Side-chain substitutions in a minibinder against nuclear receptor 2C2-associated protein

The surface of nuclear receptor 2C2-associated protein covered by this 67-residue minibinder consisted mostly of loops, with small contributions from helix and strand, and mixed exposed leucines and phenylalanines with glycines and polar residues. All structures and binding effects described here were predicted by computation, and none was measured in the laboratory.

Target sequence: MTQSLVCPHTVSRVSSVLNRNTRQFGKKHLFDQEEETCWNSDQGPSQWVWLEFPQRIRVSQLQIQFQGGFSCRRGLLEGSQRGASLHKILNFYPEDNNSLQTFPVPTAEVDQLKVTFEDTSDLFGRVVIYHLRVLGEKKAS

Starting binder sequence: RKKRKYRRVVVTVKKEDLKKYSLEELKAYYREIVSKSENLTAEKVKINYSDDGKTIEFIFYFYYVPV

A model of the two together, with the target as the first chain:
């Protein structure tokens, strides 16, 4: 059964946080289910989110809600099993709006994911994301 | 009943961006972008300066009548 895979034991990292103010702009806002809080990256040529799951997962969907004006034109989802090199899973191409956008993912078994945001809409290379959801199935082993 | 509800969108920019663009230019630019994204025109904008002096918040208000 498809479910949200990010949980309290999921380890997360992000490329940057605006002025390093993690309380106001940090990665926790990607997963807190609050409508007005968001991760604000700092400036840069690309931005990313890194996730480590406590168990192997089978990813089937990625859902992202950007703040309009702070999205990207090209996204890259990469994954691996712990100890292995990342491999490409999906290129995706968001629209620049505030909707919760769904990207079907070819089935991939991983325990680590990296989502990279390139060709940002923002003049200064920032992304702003209200929600990031990784959907799929947990592996029994 | 004609009571409207509102929604806020907060756009945060670095104060140093004012080296390239005026406050009014940034406000107008982000108002247009956020209004397009919301498919509504922002009716009110508040400007808030952060306590640490490093960021500026443009707070855009969108008013609507609940269905």
């Amino acid at each position: 059964m498809t479910q949200s895979l990010v949980c309290p034991h999921t380890v997360s990292r992000v490329s940057s946080v605006l002025n390093r103010n993690t309380r106001q702009f940090g990665k926790k806002h990607l997963f807190d289910q609050e409508e007005e809080t968001c991760w604000n990256s700092d400036q840069g040529p690309s931005q990313w989110v890194w996730l480590e799951f406590p168990q192997r997962i089978r990813v089937s969907q990625l859902q992202i809600q950007f703040q309009g004006g702070f999205s990207c034109r090209r996204g890259l989802l990469e994954g691996s099993q712990r100890g292995a090199s990342l491999h490409k899973i999906l290129n995706f191409y968001p629209e620049d709006n505030n909707s919760l956008q769904t990207f079907p993912v070819p089935t991939a078994e991983v325990d680590q994911l990296k989502v990279t945001f390139e060709d940002t809409s923002d003049l200064f290379g920032r992304v702003v994301i209200y929600h990031l959801r990784v959907l799929g199935e947990k592996k029994a082993s | 009943r004609k009571k409207r509800k509102y929604r806020r969108v907060v756009v945060t920019v670095k104060k140093e961006d004012l080296k390239k663009y005026s406050l009014e230019e940034l406000k107008a630019y982000y108002r247009e972008i956020v209004s397009k994204s919301e498919n509504l025109t922002a009716e009110k904008v508040k400007i808030n300066y952060s306590d640490d002096g490093k960021t500026i918040e443009f707070i855009f208000y969108f008013y609507y009548v609940p269905v």

Each mutant was built on and compared with the reference, the best design up to that point, initially the starting binder. Substitutions always refer to binder residues.

T55L altered a third-strand threonine that grazed target L18 and N19. In this mutant, predicted binding was diminished, and the reference was retained. The leucine packed against target N19 and F25, but polar links to target E36, Q67 and N98 disappeared elsewhere, suggesting that the added bulk disturbed the wider fit.

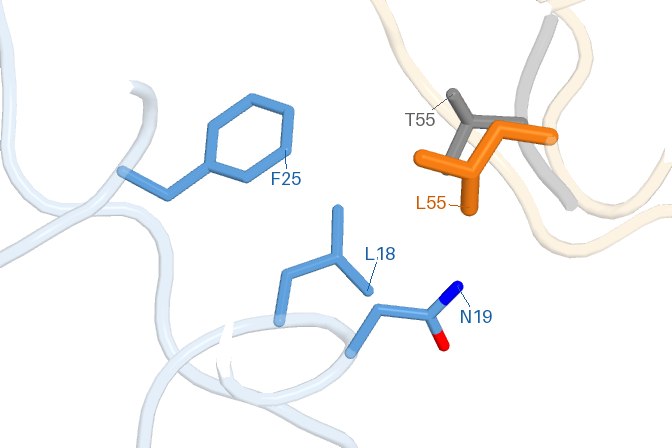
T55L beside target L18, N19 and F25, with the old side chain in gray, the new one in orange and target residues in blue. The close-ups each come from a single predicted structure, whose polar contacts are dashed; the description keeps to bonds found in a majority of the models.

Y29F+E38K+T55R+E57A changed the second helix and third strand. Y29 had rested on target L123, T55 had skimmed target L18 and N19, and E38 and E57 had hydrogen-bonded to target N98 and Q24, respectively. Predicted affinity turned out lower. F29 added packing on target D122, but R55 made little contact, both glutamate hydrogen bonds vanished and the binder shifted. The lost bonds may have contributed, although no substitution was isolated.

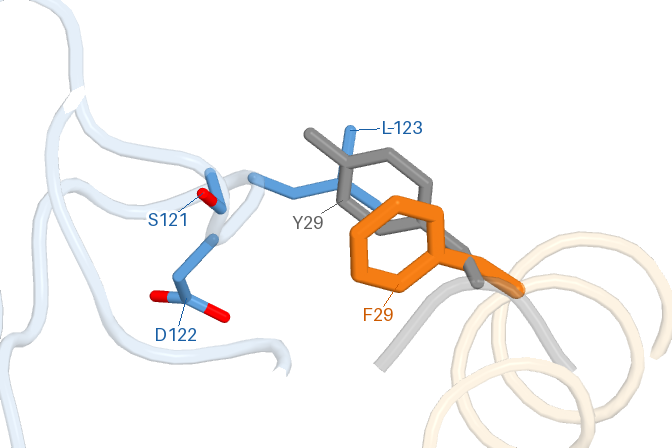
Y29F near target S121, D122 and L123, with the old binder superposed on the new pose.

In T12P+K14L+D17N+I33V, first-strand T12 had contacted target L18, F25 and R126, while K14 lay against target L18 and Q43 and formed a salt bridge with D42. First-helix D17 had engaged target Q43 and F124, and second-helix I33 had brushed target G68 and G69. The variant showed improved predicted binding and became the reference. P12 kept the backbone hydrogen bond to target R126 and extended its packing to N40. L14 kept the packing without the salt bridge, N17 and V33 retained their predecessors' contacts, and binder Y30 gained a hydrogen bond to target R126. Nonpolar side chains plausibly suited the patch around target L18, but the gain belonged to the set.

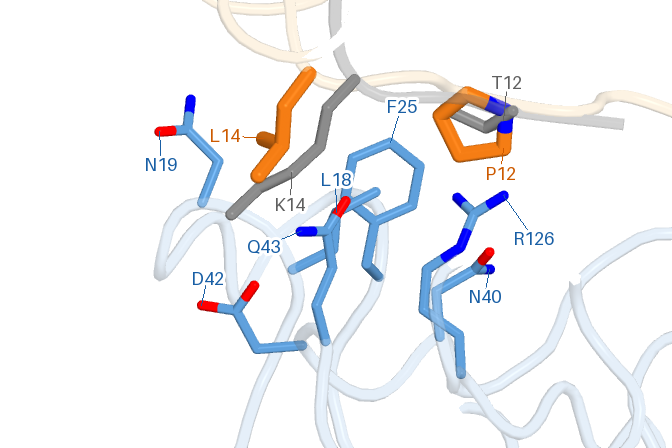
T12P and K14L among target L18, F25, N40, D42, Q43 and R126.

L14A+Y21L+E38F+D52L replaced the leucine on target L18 and Q43, a loop tyrosine on target L123 and F124, and hydrogen-bonding partners of target N98 and N19. The resulting binder was predicted to be about as tight as the reference and was not adopted. A14 and L21 made only faint contact and L52 had no stable partner, whereas F38 lay against target N98. New contacts, including a hydrogen bond from binder Y29 to the target L123 backbone, may have offset the losses.

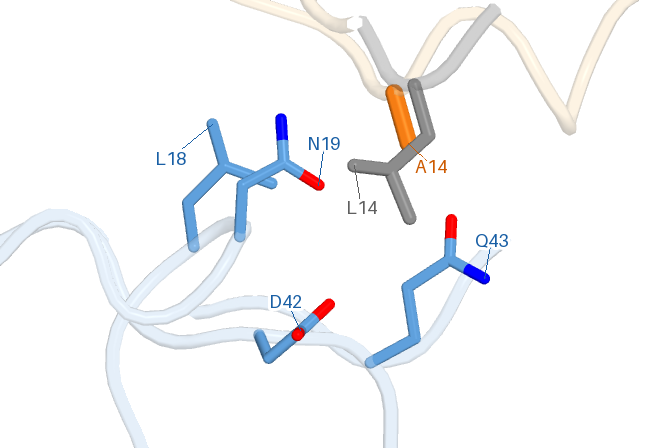
L14A beside target L18, N19, D42 and Q43.

R8W replaced a first-strand arginine that formed a salt bridge with target E36. The binder with R8W was a comparable hit to the reference in the prediction and was not kept. Tryptophan scarcely reached target E36, implying that the salt bridge contributed little, as is common for solvent-exposed charge pairs.

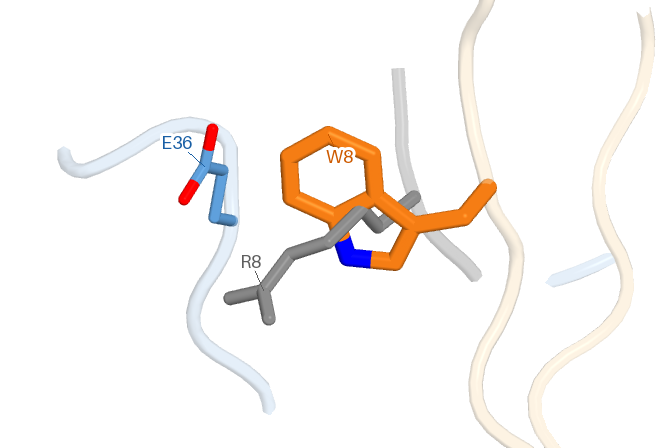
R8W beside target E36.

P12W+Y29M+Y30M+E38N changed the proline on target L18, F25 and N40, together with three second-helix residues. Y29 and E38 had contacted target L123 and N98, while Y30 packed against target F70 and F124 and hydrogen-bonded to D122 and R126. Computed against the reference, the outcome was negative for binding. W12 lost the packing on target L18 and N40, and M30 retained only target F124. A flexible methionine offers neither a ring nor a hydroxyl, which may explain part of the decline.

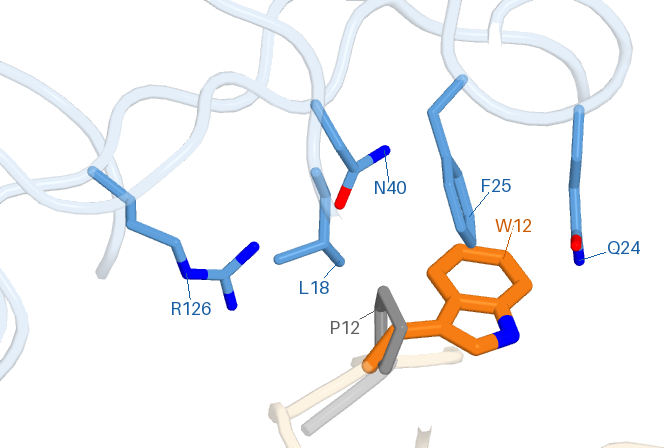
P12W among target L18, F25, N40 and R126.

In V9I+V11T+Y21A+K54A, first-strand V9 had grazed target Q67 and Y130, V11 had rested on target F70, Y21 had covered target L123 and F124, and loop residue K54 had brushed target N19. Predicted binding of this mutant was greatly diminished. I9 packed against target Q67 and T11 still met F70, but A21 made no lasting contact and binder Y30 lost its bond to target R126. Placing a hydroxyl against a phenyl ring while uncovering nearby hydrophobic surface was a plausible cause.

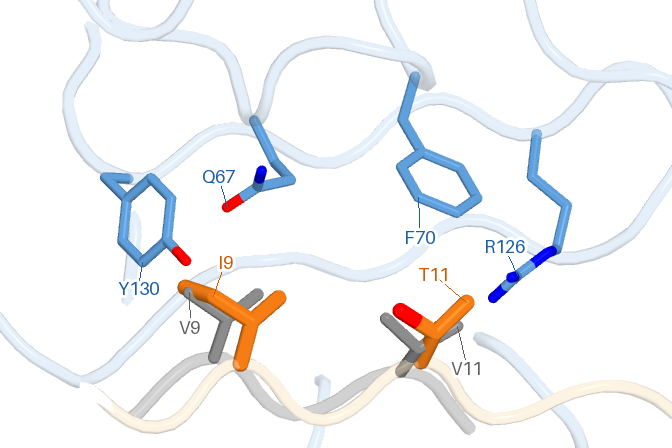
V11T and V9I near target Q67, F70, R126 and Y130.

R8A+L14E+Y30W+E57K replaced the partners of target E36 and Q24, the leucine on target L18 and Q43, and the tyrosine against target F70 and F124. Predicted affinity turned out far lower. The binder could not be placed reliably, so its new contacts were unknown. Tryptophan may have fitted the tyrosine site poorly, though three charge changes accompanied it.

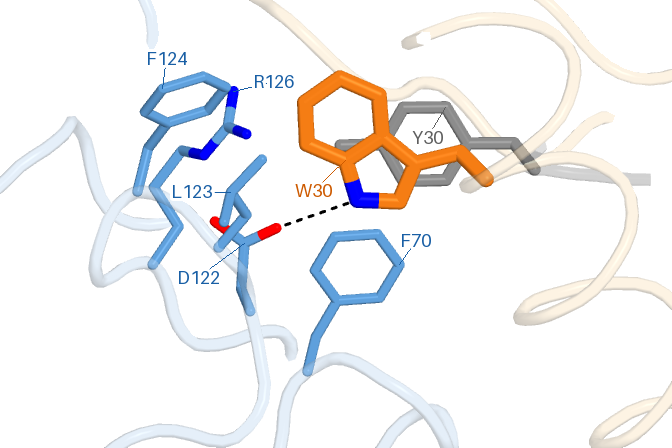
Y30W with target F70, D122, F124 and R126.

Y30F+V34Q+K54N+T55S removed the tyrosine hydroxyl that reached target D122 and R126. It also changed V34, at the edge of target Q67, and two residues beside target N19. The variant showed sharply reduced predicted binding, and no dependable binding mode emerged. Because phenylalanine keeps the ring, the result hinted that the hydroxyl mattered, without excluding effects of the other substitutions.

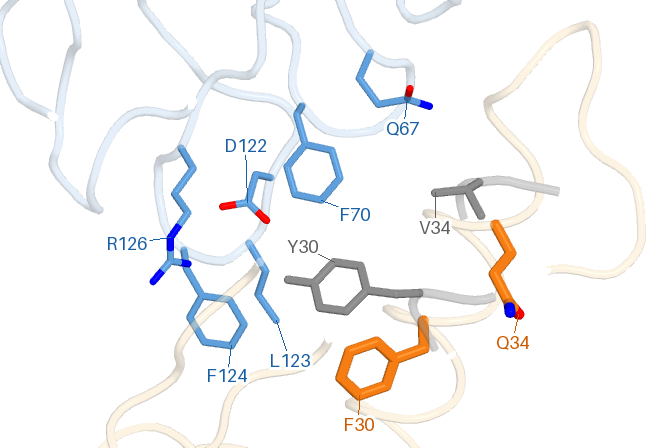
Y30F and V34Q with target Q67, F70, D122, F124 and R126.

In Y6M+R7K+K44E+E57Y, strand residues Y6 and K44 had lacked stable target contacts, R7 had skimmed target E36, Q67, N98 and Y130, and E57 had bonded to target Q24. The resulting binder was modelled as roughly as tight as the reference, which stayed in place. Y57 preserved the hydrogen bond and added packing on target F25, while the other three made no sustained contact. Loss of the bond between binder Y30 and target R126 may have cancelled any benefit.

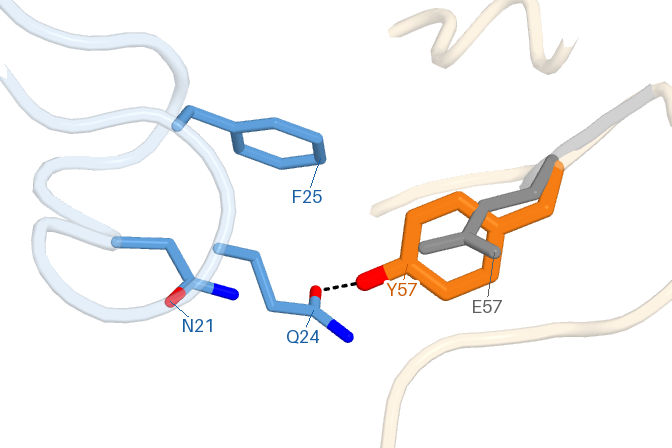
E57Y beside target N21, Q24 and F25.

Y30G removed the entire side chain that lay against target F70 and F124 and bonded to D122 and R126. This binder was a far weaker predicted hit than the reference and had no well-defined position on the target. The single substitution showed that the modelled complex depended on Y30, probably for its combined packing and hydrogen bonding, although glycine may also have destabilized the helix.

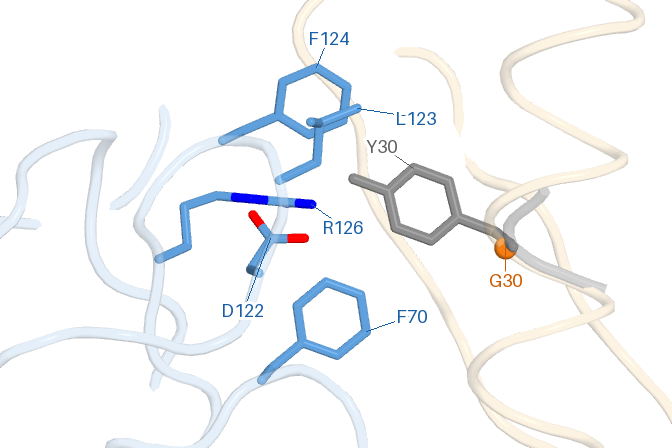
Y30G with target F70, D122, F124 and R126.

R8I+L14M+Y30L+V34A changed the same tyrosine along with the arginine paired with target E36, the leucine on target L18 and Q43, and the valine near target Q67. The computed outcome was strongly negative for binding, and the binder's placement was again uncertain. In line with the other replacements of Y30, hydrophobicity alone appeared insufficient there.

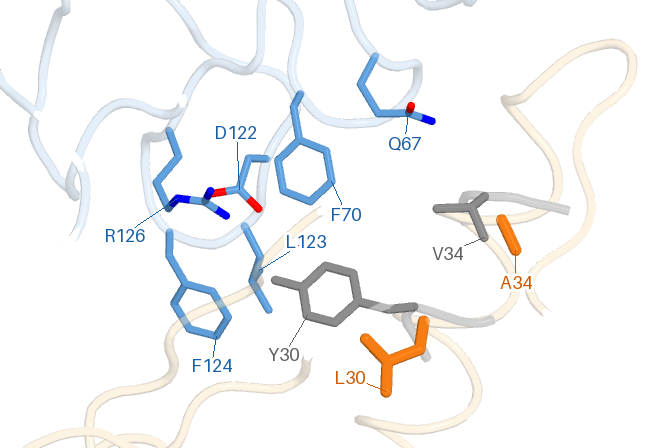
Y30L and V34A with target Q67, F70, D122, F124 and R126.

S37A altered a second-helix serine that sat against target G68 and hydrogen-bonded to its backbone. Predicted binding was enhanced, and this mutant became the reference. Alanine kept the packing on target G68 and formed a hydrogen bond through its own backbone to target N98. A small, helix-favoring side chain probably suited the close approach to this glycine loop, with no hydroxyl to strip of water.

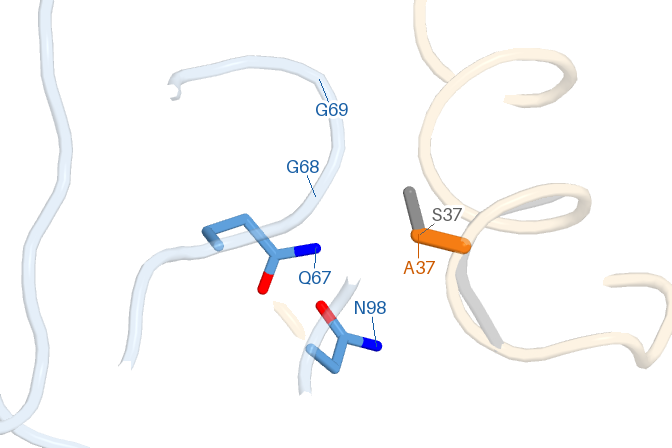
S37A beside target Q67, G68, G69 and N98.

In R7K+V10I+K54N+V67N, R7 had lightly touched target E35, Q67, N98 and Y130, K54 had grazed target N19, and neither valine had a stable target partner. Predicted affinity turned out higher, and all four substitutions were carried forward. N54 packed against target N19, binder D52 gained a hydrogen bond to target N21, and binder T55 moved its packing from target N19 to F25. K7 and I10 made marginal contacts, and N67 no steady one. Better seating of the loop around position 54 was a possible explanation, but no substitution could be credited alone.

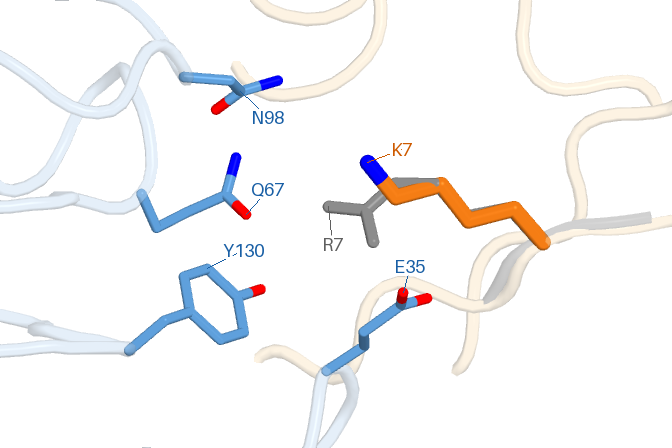
R7K near target E35, Q67, N98 and Y130.

S35E introduced a charge at a second-helix position with no persistent target contact. The variant showed reduced predicted binding. The glutamate likewise stayed clear of the target, and the contacts did not explain the result.

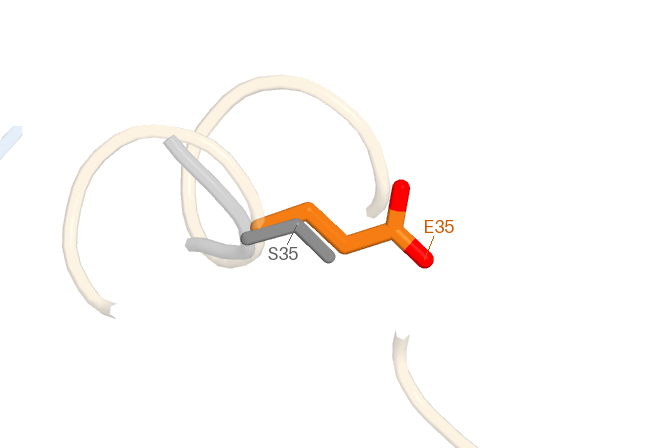
S35E, with no target residue close enough to be drawn.

E57F replaced the third-strand glutamate bonded to target Q24. The resulting binder was predicted to be looser than the reference. Phenylalanine packed against target Q24 and F25 but could not keep the hydrogen bond, and binder P12, D52 and N54 lost contacts with target N40, N21 and N19, respectively. Since tyrosine had kept that bond in a neutral mutant, a polar tip seemed more useful here than added packing.

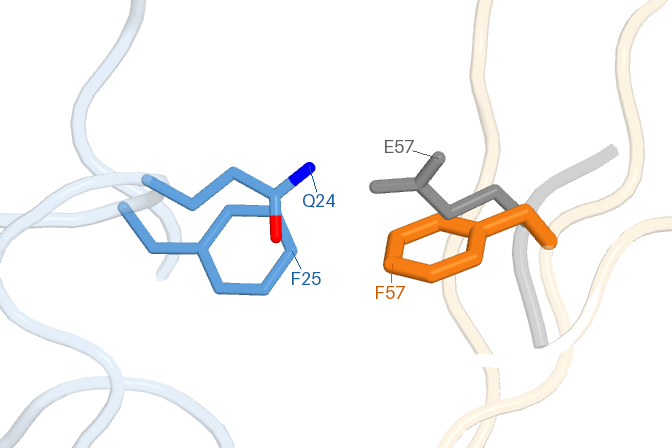
E57F beside target Q24 and F25.

In K7Q+N17M+A37S+D51T, K7 had brushed target N98, N17 had engaged target Q43 and F124, A37 had met target G68 and N98, and loop residue D51 had formed a salt bridge with target R23. This binder was a much weaker predicted hit than the reference. It shifted on the target, and although S37 bonded to the target G68 and G69 backbone, M17 lost the hydrogen bond to Q43 and T51 lost the salt bridge. These losses probably added to the cost of reversing S37A.

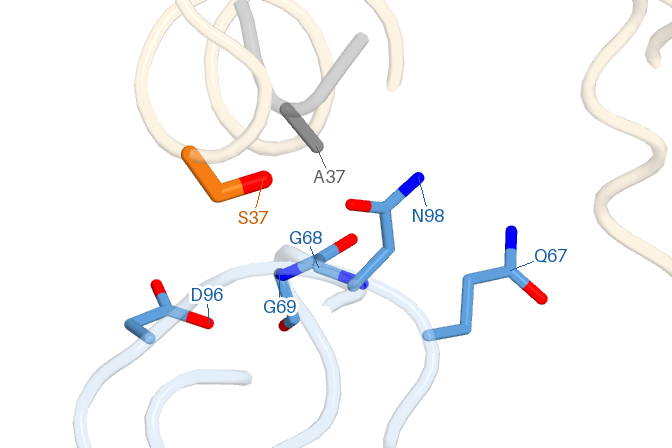
A37S among target G68, G69, D96 and N98.

V11A+V33I+E38Q+D51T changed the valine on target F70, the valine skirting target G68, G69 and F70, and the acidic partners of target N98 and R23. Against the reference, the computed outcome was strongly negative for binding. A11 still touched target F70, I33 packed against G69 and Q38 kept the bond to N98, but the salt bridges to target R23 and E36 were lost, as was the bond from binder Y30 to target R126. Both mutants containing D51T fared very poorly, as did both that altered V11, which implicated these positions without isolating either.

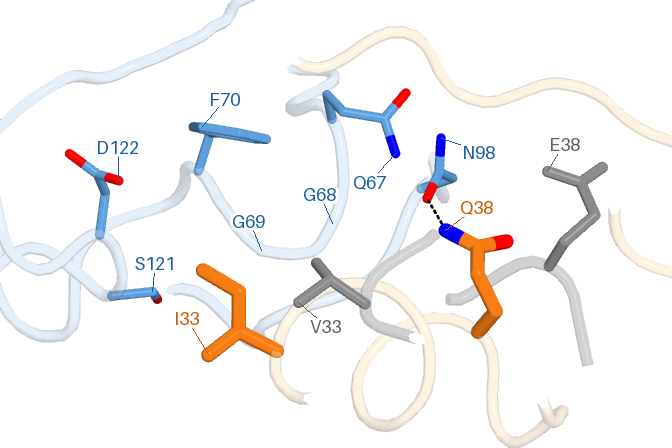
V33I and E38Q near target G68, G69, F70 and N98.

The best design overall combined T12P+K14L+D17N+I33V, S37A and R7K+V10I+K54N+V67N. It was predicted to bind far better than the starting binder, and its interface was modelled with confidence.

Final binder sequence: RKKRKYKRVIVPVLKENLKKYSLEELKAYYREVVSKAENLTAEKVKINYSDDGNTIEFIFYFYYVPN

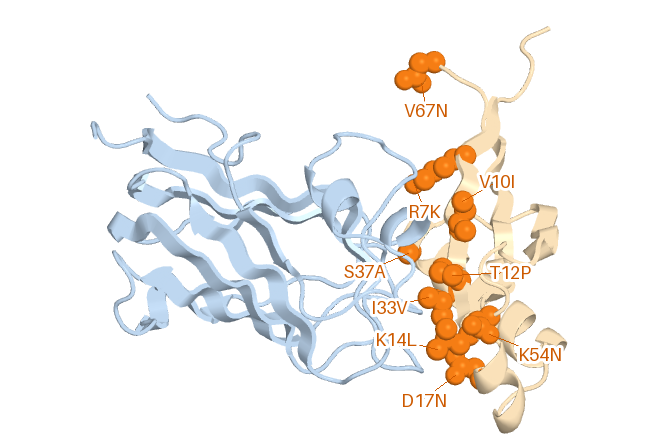
The final complex, with the target in pale blue, the binder in pale orange and side chains that differ from the start as orange spheres.

The predictions favored, above all, tyrosine at binder position 30, with its ring against target F70 and F124 and its hydroxyl reaching D122 and R126. Around it, the preferred design covered the target's hydrophobic residues, placing V11 on target F70, P12 and L14 around target L18, and Y21, L26 and Y29 over target L123 and F124. Alanine was preferred to serine at position 37, against target G68. Polar residues completed the rim, with N17 at target Q43, D51 at target R23, D52 and N54 around target N19, and a hydrogen-bonding side chain at position 57 for target Q24. Most of these assignments rested on combined substitutions, and the salt bridge from binder R8 appeared dispensable.

The predictions argued against replacing Y30, and against leucine at binder position 55, phenylalanine at 57 and glutamate at 35. With less certainty, they also disfavored a smaller or polar residue at 11, tryptophan at 12, alanine at 21 and loss of the acid at 51. Extra hydrophobic contact at the rim brought no predicted benefit when it cost existing hydrogen bonds.